# Nanobody variants against a helical surface of a MarR regulator

The surface this nanobody covers is mostly helical, a mix of nonpolar and charged side chains with a little loop alongside. It belongs to a DNA-binding MarR family transcriptional regulator from Pseudonocardiaceae.

Target sequence: MEGTSIVDVFDDLVRVQIVLWEAVDRRVRSDLGLPLGRIEALRATVRVPSCRVQDVATALHVTVGAASKLTDRLVAGGLVVREPHPDDRRSSVLVPTPDGRRTHERGEAVVADELRRHLGGDDVAFLTTGLAGLRARLAPS

Starting nanobody: QLQLVESGGGLVQAGGSMRLSCAASRNIPNLTMGWHRQAPGKQRELVAKIGLERADYADSVKGRFTISRDNTKNTVYLQMNSLKVEDTAVYYCAATDYITDTTYWGQGTQVTVSS

This is the structural model for those sequences.
């Protein structure tokens, strides 16, 4: 390799994201019996005020249809309930149950623990700065 | 829409080798690819799966089968060595999107191992 080109950097970013997701997903399935995508959908319902399916779709970068399937599974598993939106009764708000909040807390701990196996403190500090700037530049107008 | 097309199956003598291929209709780097098999009267079982870099195998095939992927060709391979009569089954290619939790299946290819 003659040195790292900007295209190689992009390729590495894609590879690292995929490999980290796979590692965390494997750990979450082992410890919690749930796929990471479902834990991430649950996280969105905890973090976004008056969370709707559209907010889950945005958080996970998936279609609304895919997000709807993920939220259906959360409801079926007793982790989330649907309630009428207080300002728009035609839409639903996704509300974590007490079991959902406990599962979210366990998921956060497991995800963090697995990520620490792969990312050192210096790595996190470097990425925090670089990613913040990049996200700001890539944000929609 | 993701389409998966298996090829390479057929008849082989016990102790022989065979290579299965599964071509995907689009890029698959963020999918877990795998092979499952279903023998007559049995449930479909996982044989091998491969993420971007890590492969995992059923105990019954470890050391004999190797799964690999070539993302430039959107293709996954299953190299089957030291085949046994009990490996006889329909082999299905599968792809699972971790984020959407969607599994796509191929139509299957028959592998028959004769004694």
């Amino acid at each position: 390799m003659e040195g790292t080109s900007i295209v190689d950097v992009f390729d590495d970013l894609v590879r690292v994201q995929i490999v980290l997701w796979e590692a965390v997903d494997r750990r979450v399935r082992s410890d919690l019996g749930l796929p990471l995508g479902r834990i991430e959908a649950l996280r969105a319902t905890v973090r976004v005020p008056s969370c709707r399916v559209q907010d889950v779709a945005t958080a996970l970068h998936v279609t609304v249809g895919a997000a709807s399937k993920l939220t259906d599974r959360l409801v079926a598993g007793g982790l989330v309930v649907r309630e009428p939106h207080p300002d728009d009764r035609r839409s639903s708000v996704l509300v974590p149950t007490p079991d959902g909040r406990r599962t979210h807390e366990r998921g956060e701990a497991v995800v963090a623990d697995e990520l620490r196996r792969h990312l050192g403190g210096d790595d996190v500090a470097f990425l925090t700065t670089g990613l913040a700037g990049l996200r700001a530049r890539l944000a929609p107008s | 829409q993701l389409q998966l097309v298996e090829s390479g199956g057929g008849l082989v003598q016990a102790g022989g080798s065979m290579r299965l291929s599964c071509a995907a209709s689009r890029n698959i780097p963020n999918l877990t690819m795998g092979w499952h098999r279903q023998a007559p009267g049995k449930q479909r079982e996982l044989v091998a799966k491969i993420g971007l870099e890590r492969a995992d195998y059923a105990d019954s095939v470890k050391g004999r089968f190797t799964i690999s992927r070539d993302n430039t060709k959107n293709t996954v391979y299953l190299q089957m060595n030291s085949l046994k009569v009990e490996d006889t089954a329909v082999y299905y290619c599968a792809a699972t999107d971790y984020i959407t939790d969607t599994t796509y299946w191929g139509q299957g290819t028959q592998v028959t191992v004769s004694s």

Every structure and binding effect described here is computed, not measured. The designs form a ranked series, each made from and compared with the reference, the best design up to that point. Residues are numbered sequentially along each chain, not by an antibody scheme.

## The three CDR loops

The first design combines P29L in CDR1 with R54G in CDR2. The starting nanobody has no reliable placement on the target, so neither original residue has assignable contacts. In silico, the variant's affinity declines relative to the start. It cannot be placed either, which leaves the loss unexplained.

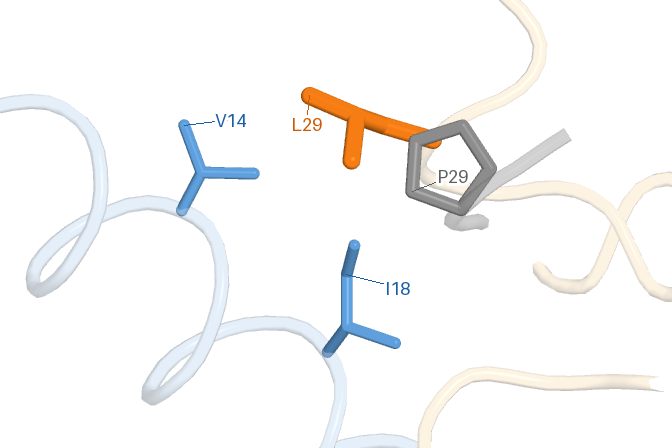
P29L near target V14 and I18, with the old side chain in gray, the new one in orange and target residues in blue. These views use one predicted model apiece and draw its polar contacts as dashes; some don't hold up in repeat predictions, and the text doesn't count them.

The next design pairs L52Y in CDR2 with T102E in CDR3, again with no prior contacts to consult. Applied to this binder, the pair is predicted to benefit binding, and it becomes the reference. A defined complex appears: binder Y52 lies against target R15, I18 and V19 and makes a backbone hydrogen bond to E22, while binder E102 rests on target K69. A broad ring on the helix and an acid beside a lysine could both help.

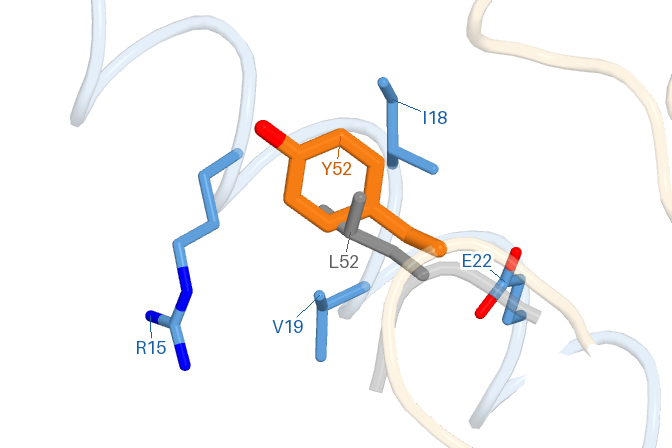
L52Y with target R15, I18, V19 and E22.

Y52M and T100V replace that tyrosine and a CDR3 threonine that sits against target A66 and L70. After these mutations, the binder likely binds far more loosely. No dependable complex remains, so the cause could be the lost ring, the lost threonine hydroxyl or both.

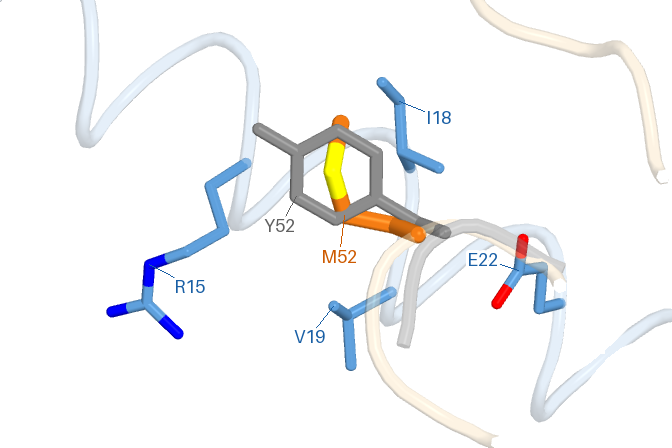
Y52M with target R15, I18, V19 and E22.

Y52R comes with Y98R, which replaces a CDR3 tyrosine that hydrogen-bonds to target Q17 and meets W21 through packing and a backbone hydrogen bond. In the computational screen, the pair is predicted to leave binding about unchanged, and the reference stays. Binder R52 keeps target I18 and E22 but brings its positive charge near R15. Binder R98 keeps the backbone bond and lies along target I18, W21 and E22. A loss at one position may offset a gain at the other.

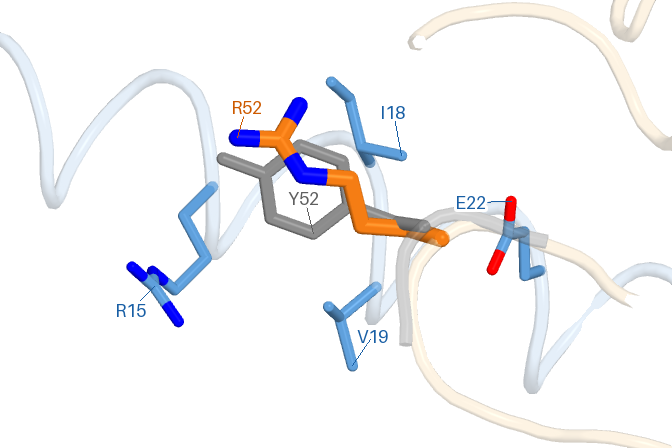
Y52R with target R15, I18, V19 and E22.

T100W changes only the threonine facing target A66 and L70. The variant's predicted affinity sinks far below the reference. The nanobody loses its defined placement, plausibly because an indole is too large for the space against this helix.

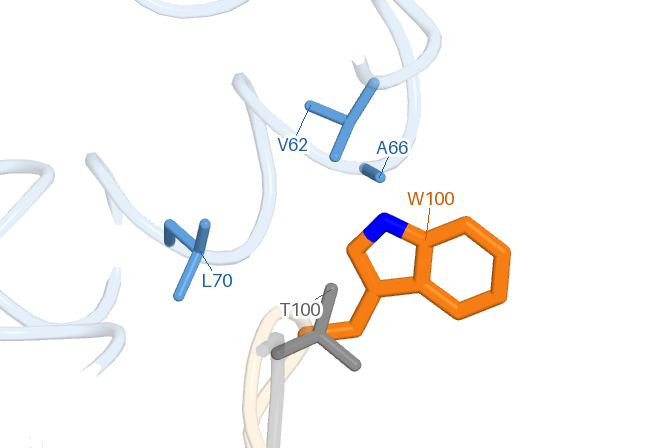
T100W with target V62, A66 and L70.

R54S shortens a CDR2 arginine that lies against target R26 despite their like charges. With this mutation, computed binding goes down. Binder S54 hydrogen-bonds to R26, and binder T100 gains a backbone hydrogen bond to target R73. These contacts do not explain the loss, though the long arginine's packing may be worth more than its repulsion costs.

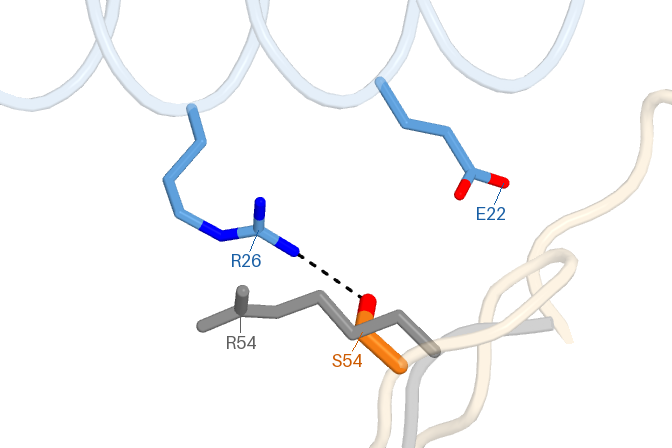
R54S with target E22 and R26.

R54W alters the same arginine, alongside D101Y in CDR3, where the aspartate forms a salt bridge with target R29 and touches P35. Modelled affinity declines steeply, and the complex is no longer reliably predicted. Losing the salt bridge is a plausible cause, as is having to fit two large rings.

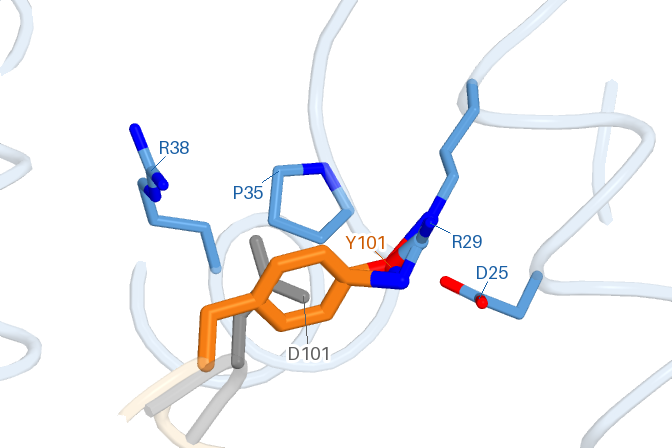
D101Y with target D25, R29, P35 and R38.

## The helix face around target I18 and W21

Y98I replaces the tyrosine that contacts target Q17 and W21. The mutation is predicted to be beneficial for binding, and it joins Y52 and E102 in the reference. Binder I98 gives up the hydrogen bond to Q17 but keeps both the packing and the backbone bond with W21. That side-chain hydrogen bond appears dispensable, and a compact nonpolar residue may fit more easily beside the tryptophan.

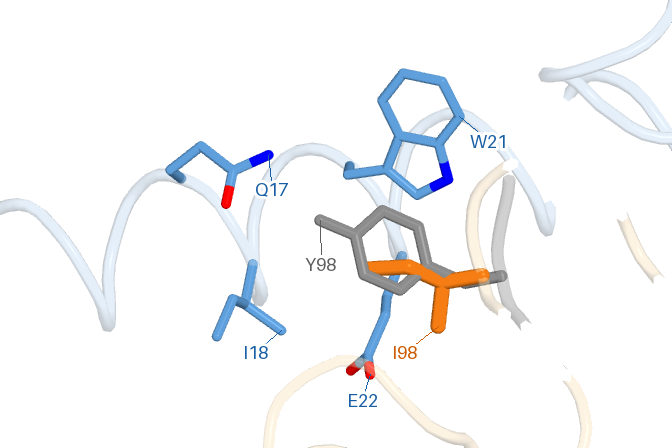
Y98I with target Q17, I18, W21 and E22.

N30Y enlarges a CDR1 asparagine that only grazes target Q17 and I18. After N30Y, the binder is expected to bind much as before, and the mutation is not kept. The ring settles on target I18, but binder I99 loses contact with target L60, so the two changes may cancel.

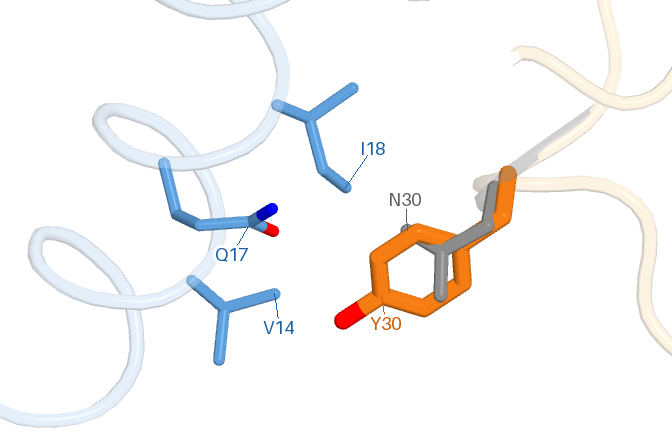
N30Y with target V14, Q17 and I18.

Y52L returns the tyrosine covering target R15, I18 and V19 to its starting leucine. In the screen, this is predicted to weaken binding. Leucine reaches the same residues and keeps the backbone bond to E22, so the tyrosine's advantage may lie in covering them more fully. This single change supports a contribution from Y52 in its earlier pairing with E102.

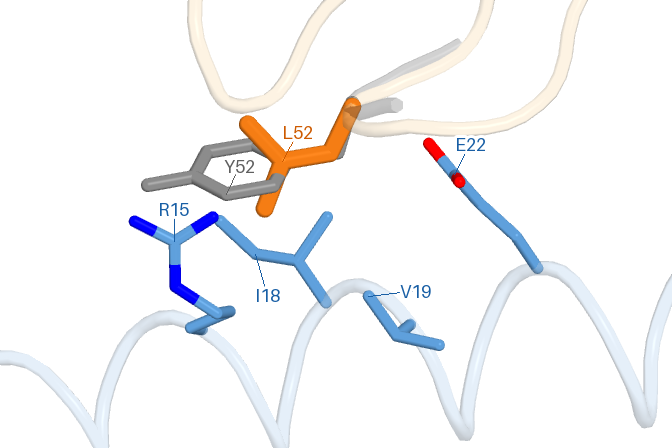
Y52L with target R15, I18, V19 and E22.

G51R adds a long, positive side chain where a CDR2 glycine just brushes target E22. Predicted affinity falls far below the reference, and no trustworthy placement is found. Although the charge would complement E22, there may be no room for the side chain, or the loop may need a backbone shape that glycine permits.

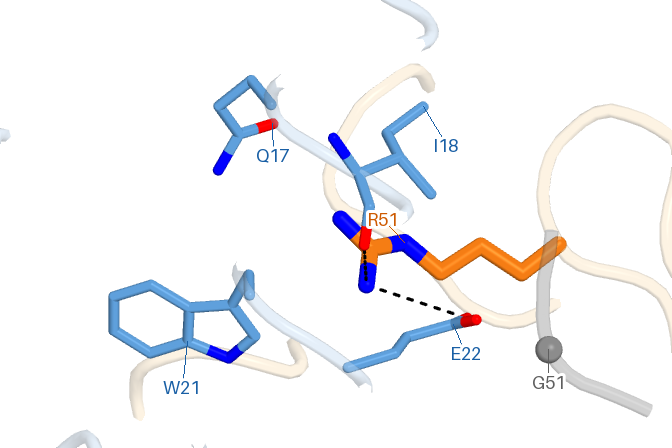
G51R with target Q17, I18, W21 and E22.

G51K changes that glycine again, while Y52F removes the hydroxyl from the tyrosine over target R15, I18 and V19. With both mutations, modelled binding goes down sharply, and the complex is again undefined. The resemblance to G51R points toward the lysine, but a cost from the missing hydroxyl cannot be excluded.

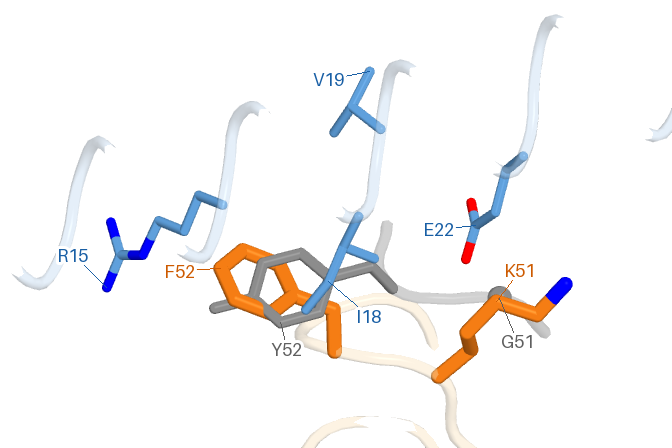
Y52F and G51K with target R15, I18, V19 and E22.

## Charged contacts and neighbouring nonpolar patches

R54Q and E102W replace the arginine against target R26 and the glutamate that, in this reference, forms a salt bridge with target K69. In silico, affinity declines greatly. Binder Q54 scarcely reaches R26, W102 leans on K69 without a complementary charge, and binder I99 loses target V62. The lost salt bridge and the thinner packing probably share the cost.

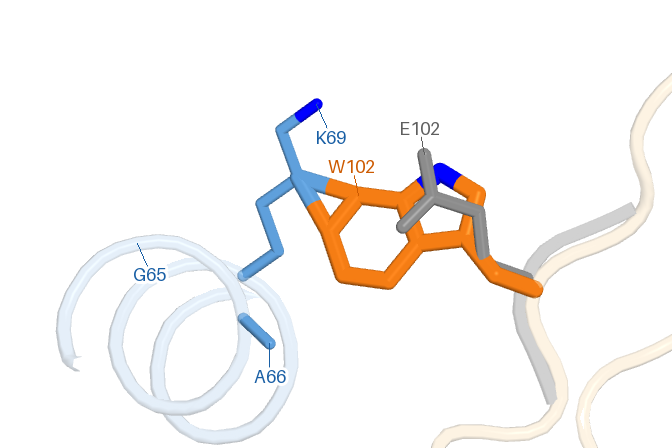
E102W with target G65, A66 and K69.

I99L shifts the branch point of a CDR3 side chain nestled against target W21, L60 and V62. The mutation is predicted to be detrimental to binding. Leucine retains W21 and V62 but no longer reaches L60. The two residues are isomers, so shape appears to matter here beyond hydrophobicity.

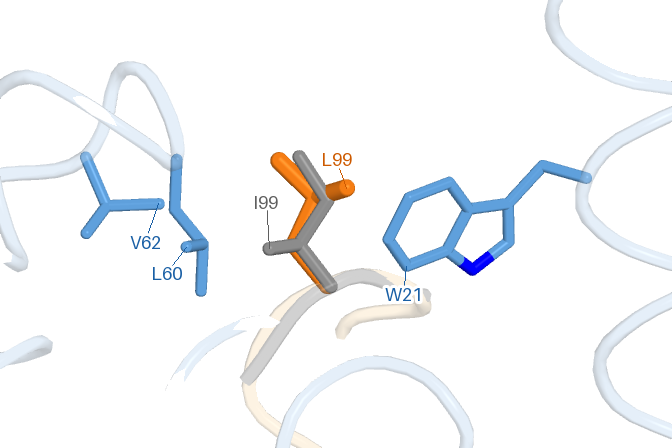
I99L with target W21, L60 and V62.

P29L is now paired with E53L. The proline makes only glancing contact with target I18, and the CDR2 glutamate forms a salt bridge with target R15. After these mutations, the binder is expected to bind more loosely. Binder L29 skims target V14 and I18, while binder L53 rests on target V19. These nonpolar contacts seem too little to repay the lost charge pair.

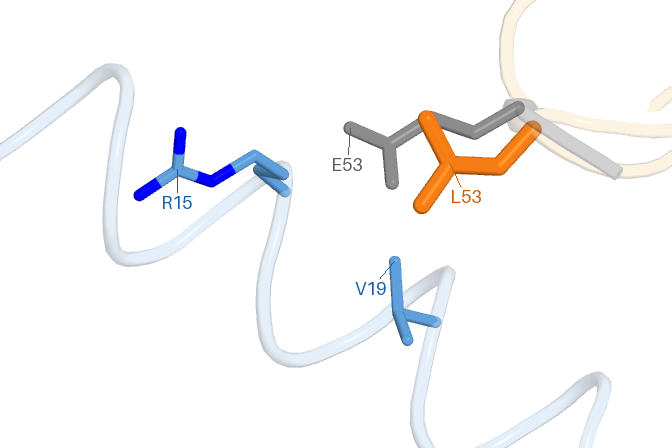
E53L with target R15 and V19.

Y52F and E53L change adjacent residues that both contact target R15, one through packing and one through charge. Computed affinity drops far below the reference, with no reliable complex to inspect. Removing the hydroxyl and the carboxylate together may leave CDR2 poorly matched to that arginine, though neither mutation is tested alone.

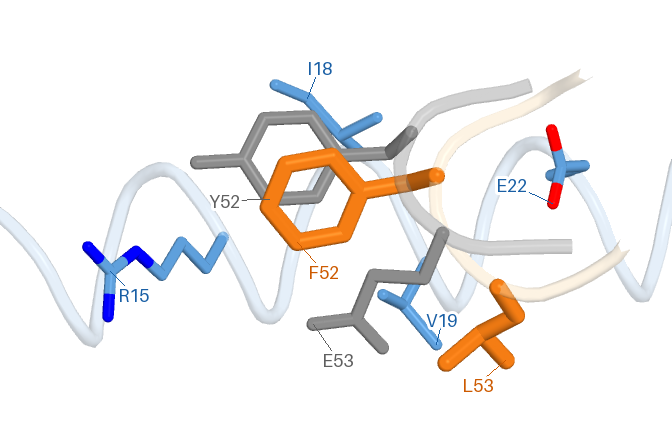
Y52F and E53L with target R15, I18, V19 and E22.

R54S returns in the reference that carries I98, where the arginine still lies against target R26. The screen again predicts weaker binding. Serine hydrogen-bonds to R26 as before, which strengthens the inference that this bond does not make up for the arginine's packing.

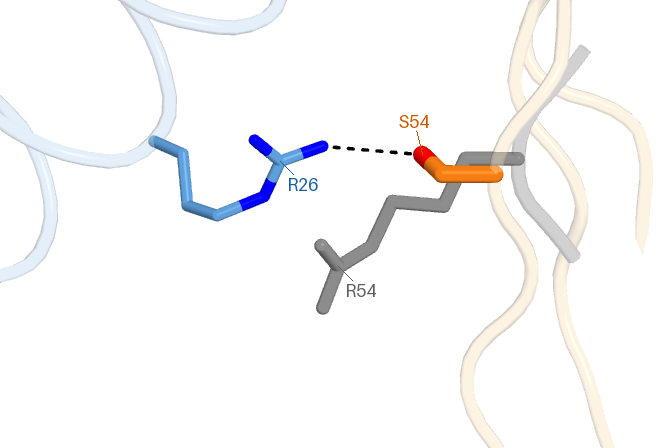
R54S with target R26.

P29L and N30F together replace the CDR1 proline and asparagine, both in light contact with target I18 and the latter with Q17 as well. The variant's predicted affinity rises above the reference, and both mutations are kept. Binder L29 now sits against target V14 and I18, and binder F30 against I18, probably burying more of this nonpolar patch. The credit cannot be divided: P29L otherwise appears only in poorer double mutants, and the related N30Y is neutral.

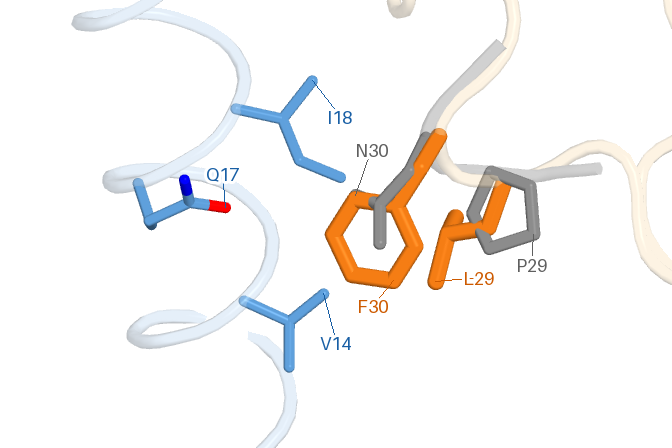
N30F and P29L with target V14, Q17 and I18.

## The whole interface

This last design is the best overall, carrying P29L, N30F, L52Y, Y98I and T102E. It is predicted to bind far better than the start, with moderate confidence in the modelled interface.

Final nanobody: QLQLVESGGGLVQAGGSMRLSCAASRNILFLTMGWHRQAPGKQRELVAKIGYERADYADSVKGRFTISRDNTKNTVYLQMNSLKVEDTAVYYCAATDIITDETYWGQGTQVTVSS

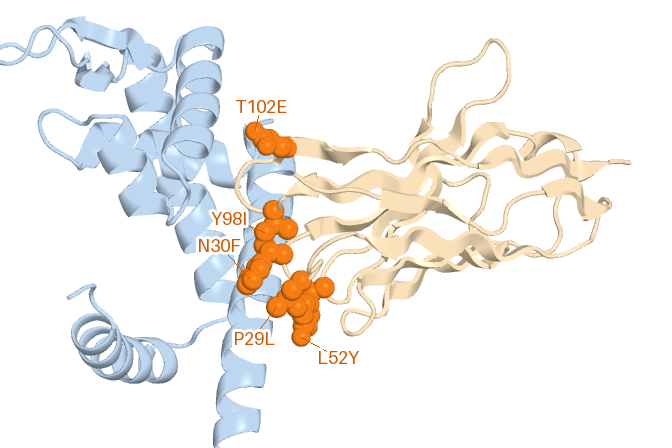
The final complex, with the target in pale blue, the binder in pale orange and side chains that differ from the start as orange spheres.

The predictions favor a binder that covers the nonpolar helix face formed by target V14, I18, V19 and W21. On the binder, that means leucine and phenylalanine together at 29 and 30, tyrosine at 52, and isoleucine at 98 and 99, with I99 also reaching target V62. Backbone hydrogen bonds link binder 52 and 98 to target E22 and W21.

Around this patch they favor acids, with binder E53, D101 and E102 pairing with target R15, R29 and K69 respectively. Every design that removes one of these acids fares worse, although each also carries another mutation. Charge matching alone is an incomplete guide, since arginine at binder 54 is preferred to serine even beside target R26.

The predictions also favor keeping glycine at binder 51 and threonine at 100. They argue against long basic side chains at 51, tryptophan at 100, leucine at 52 or 99, and trading a salt bridge for hydrophobic bulk.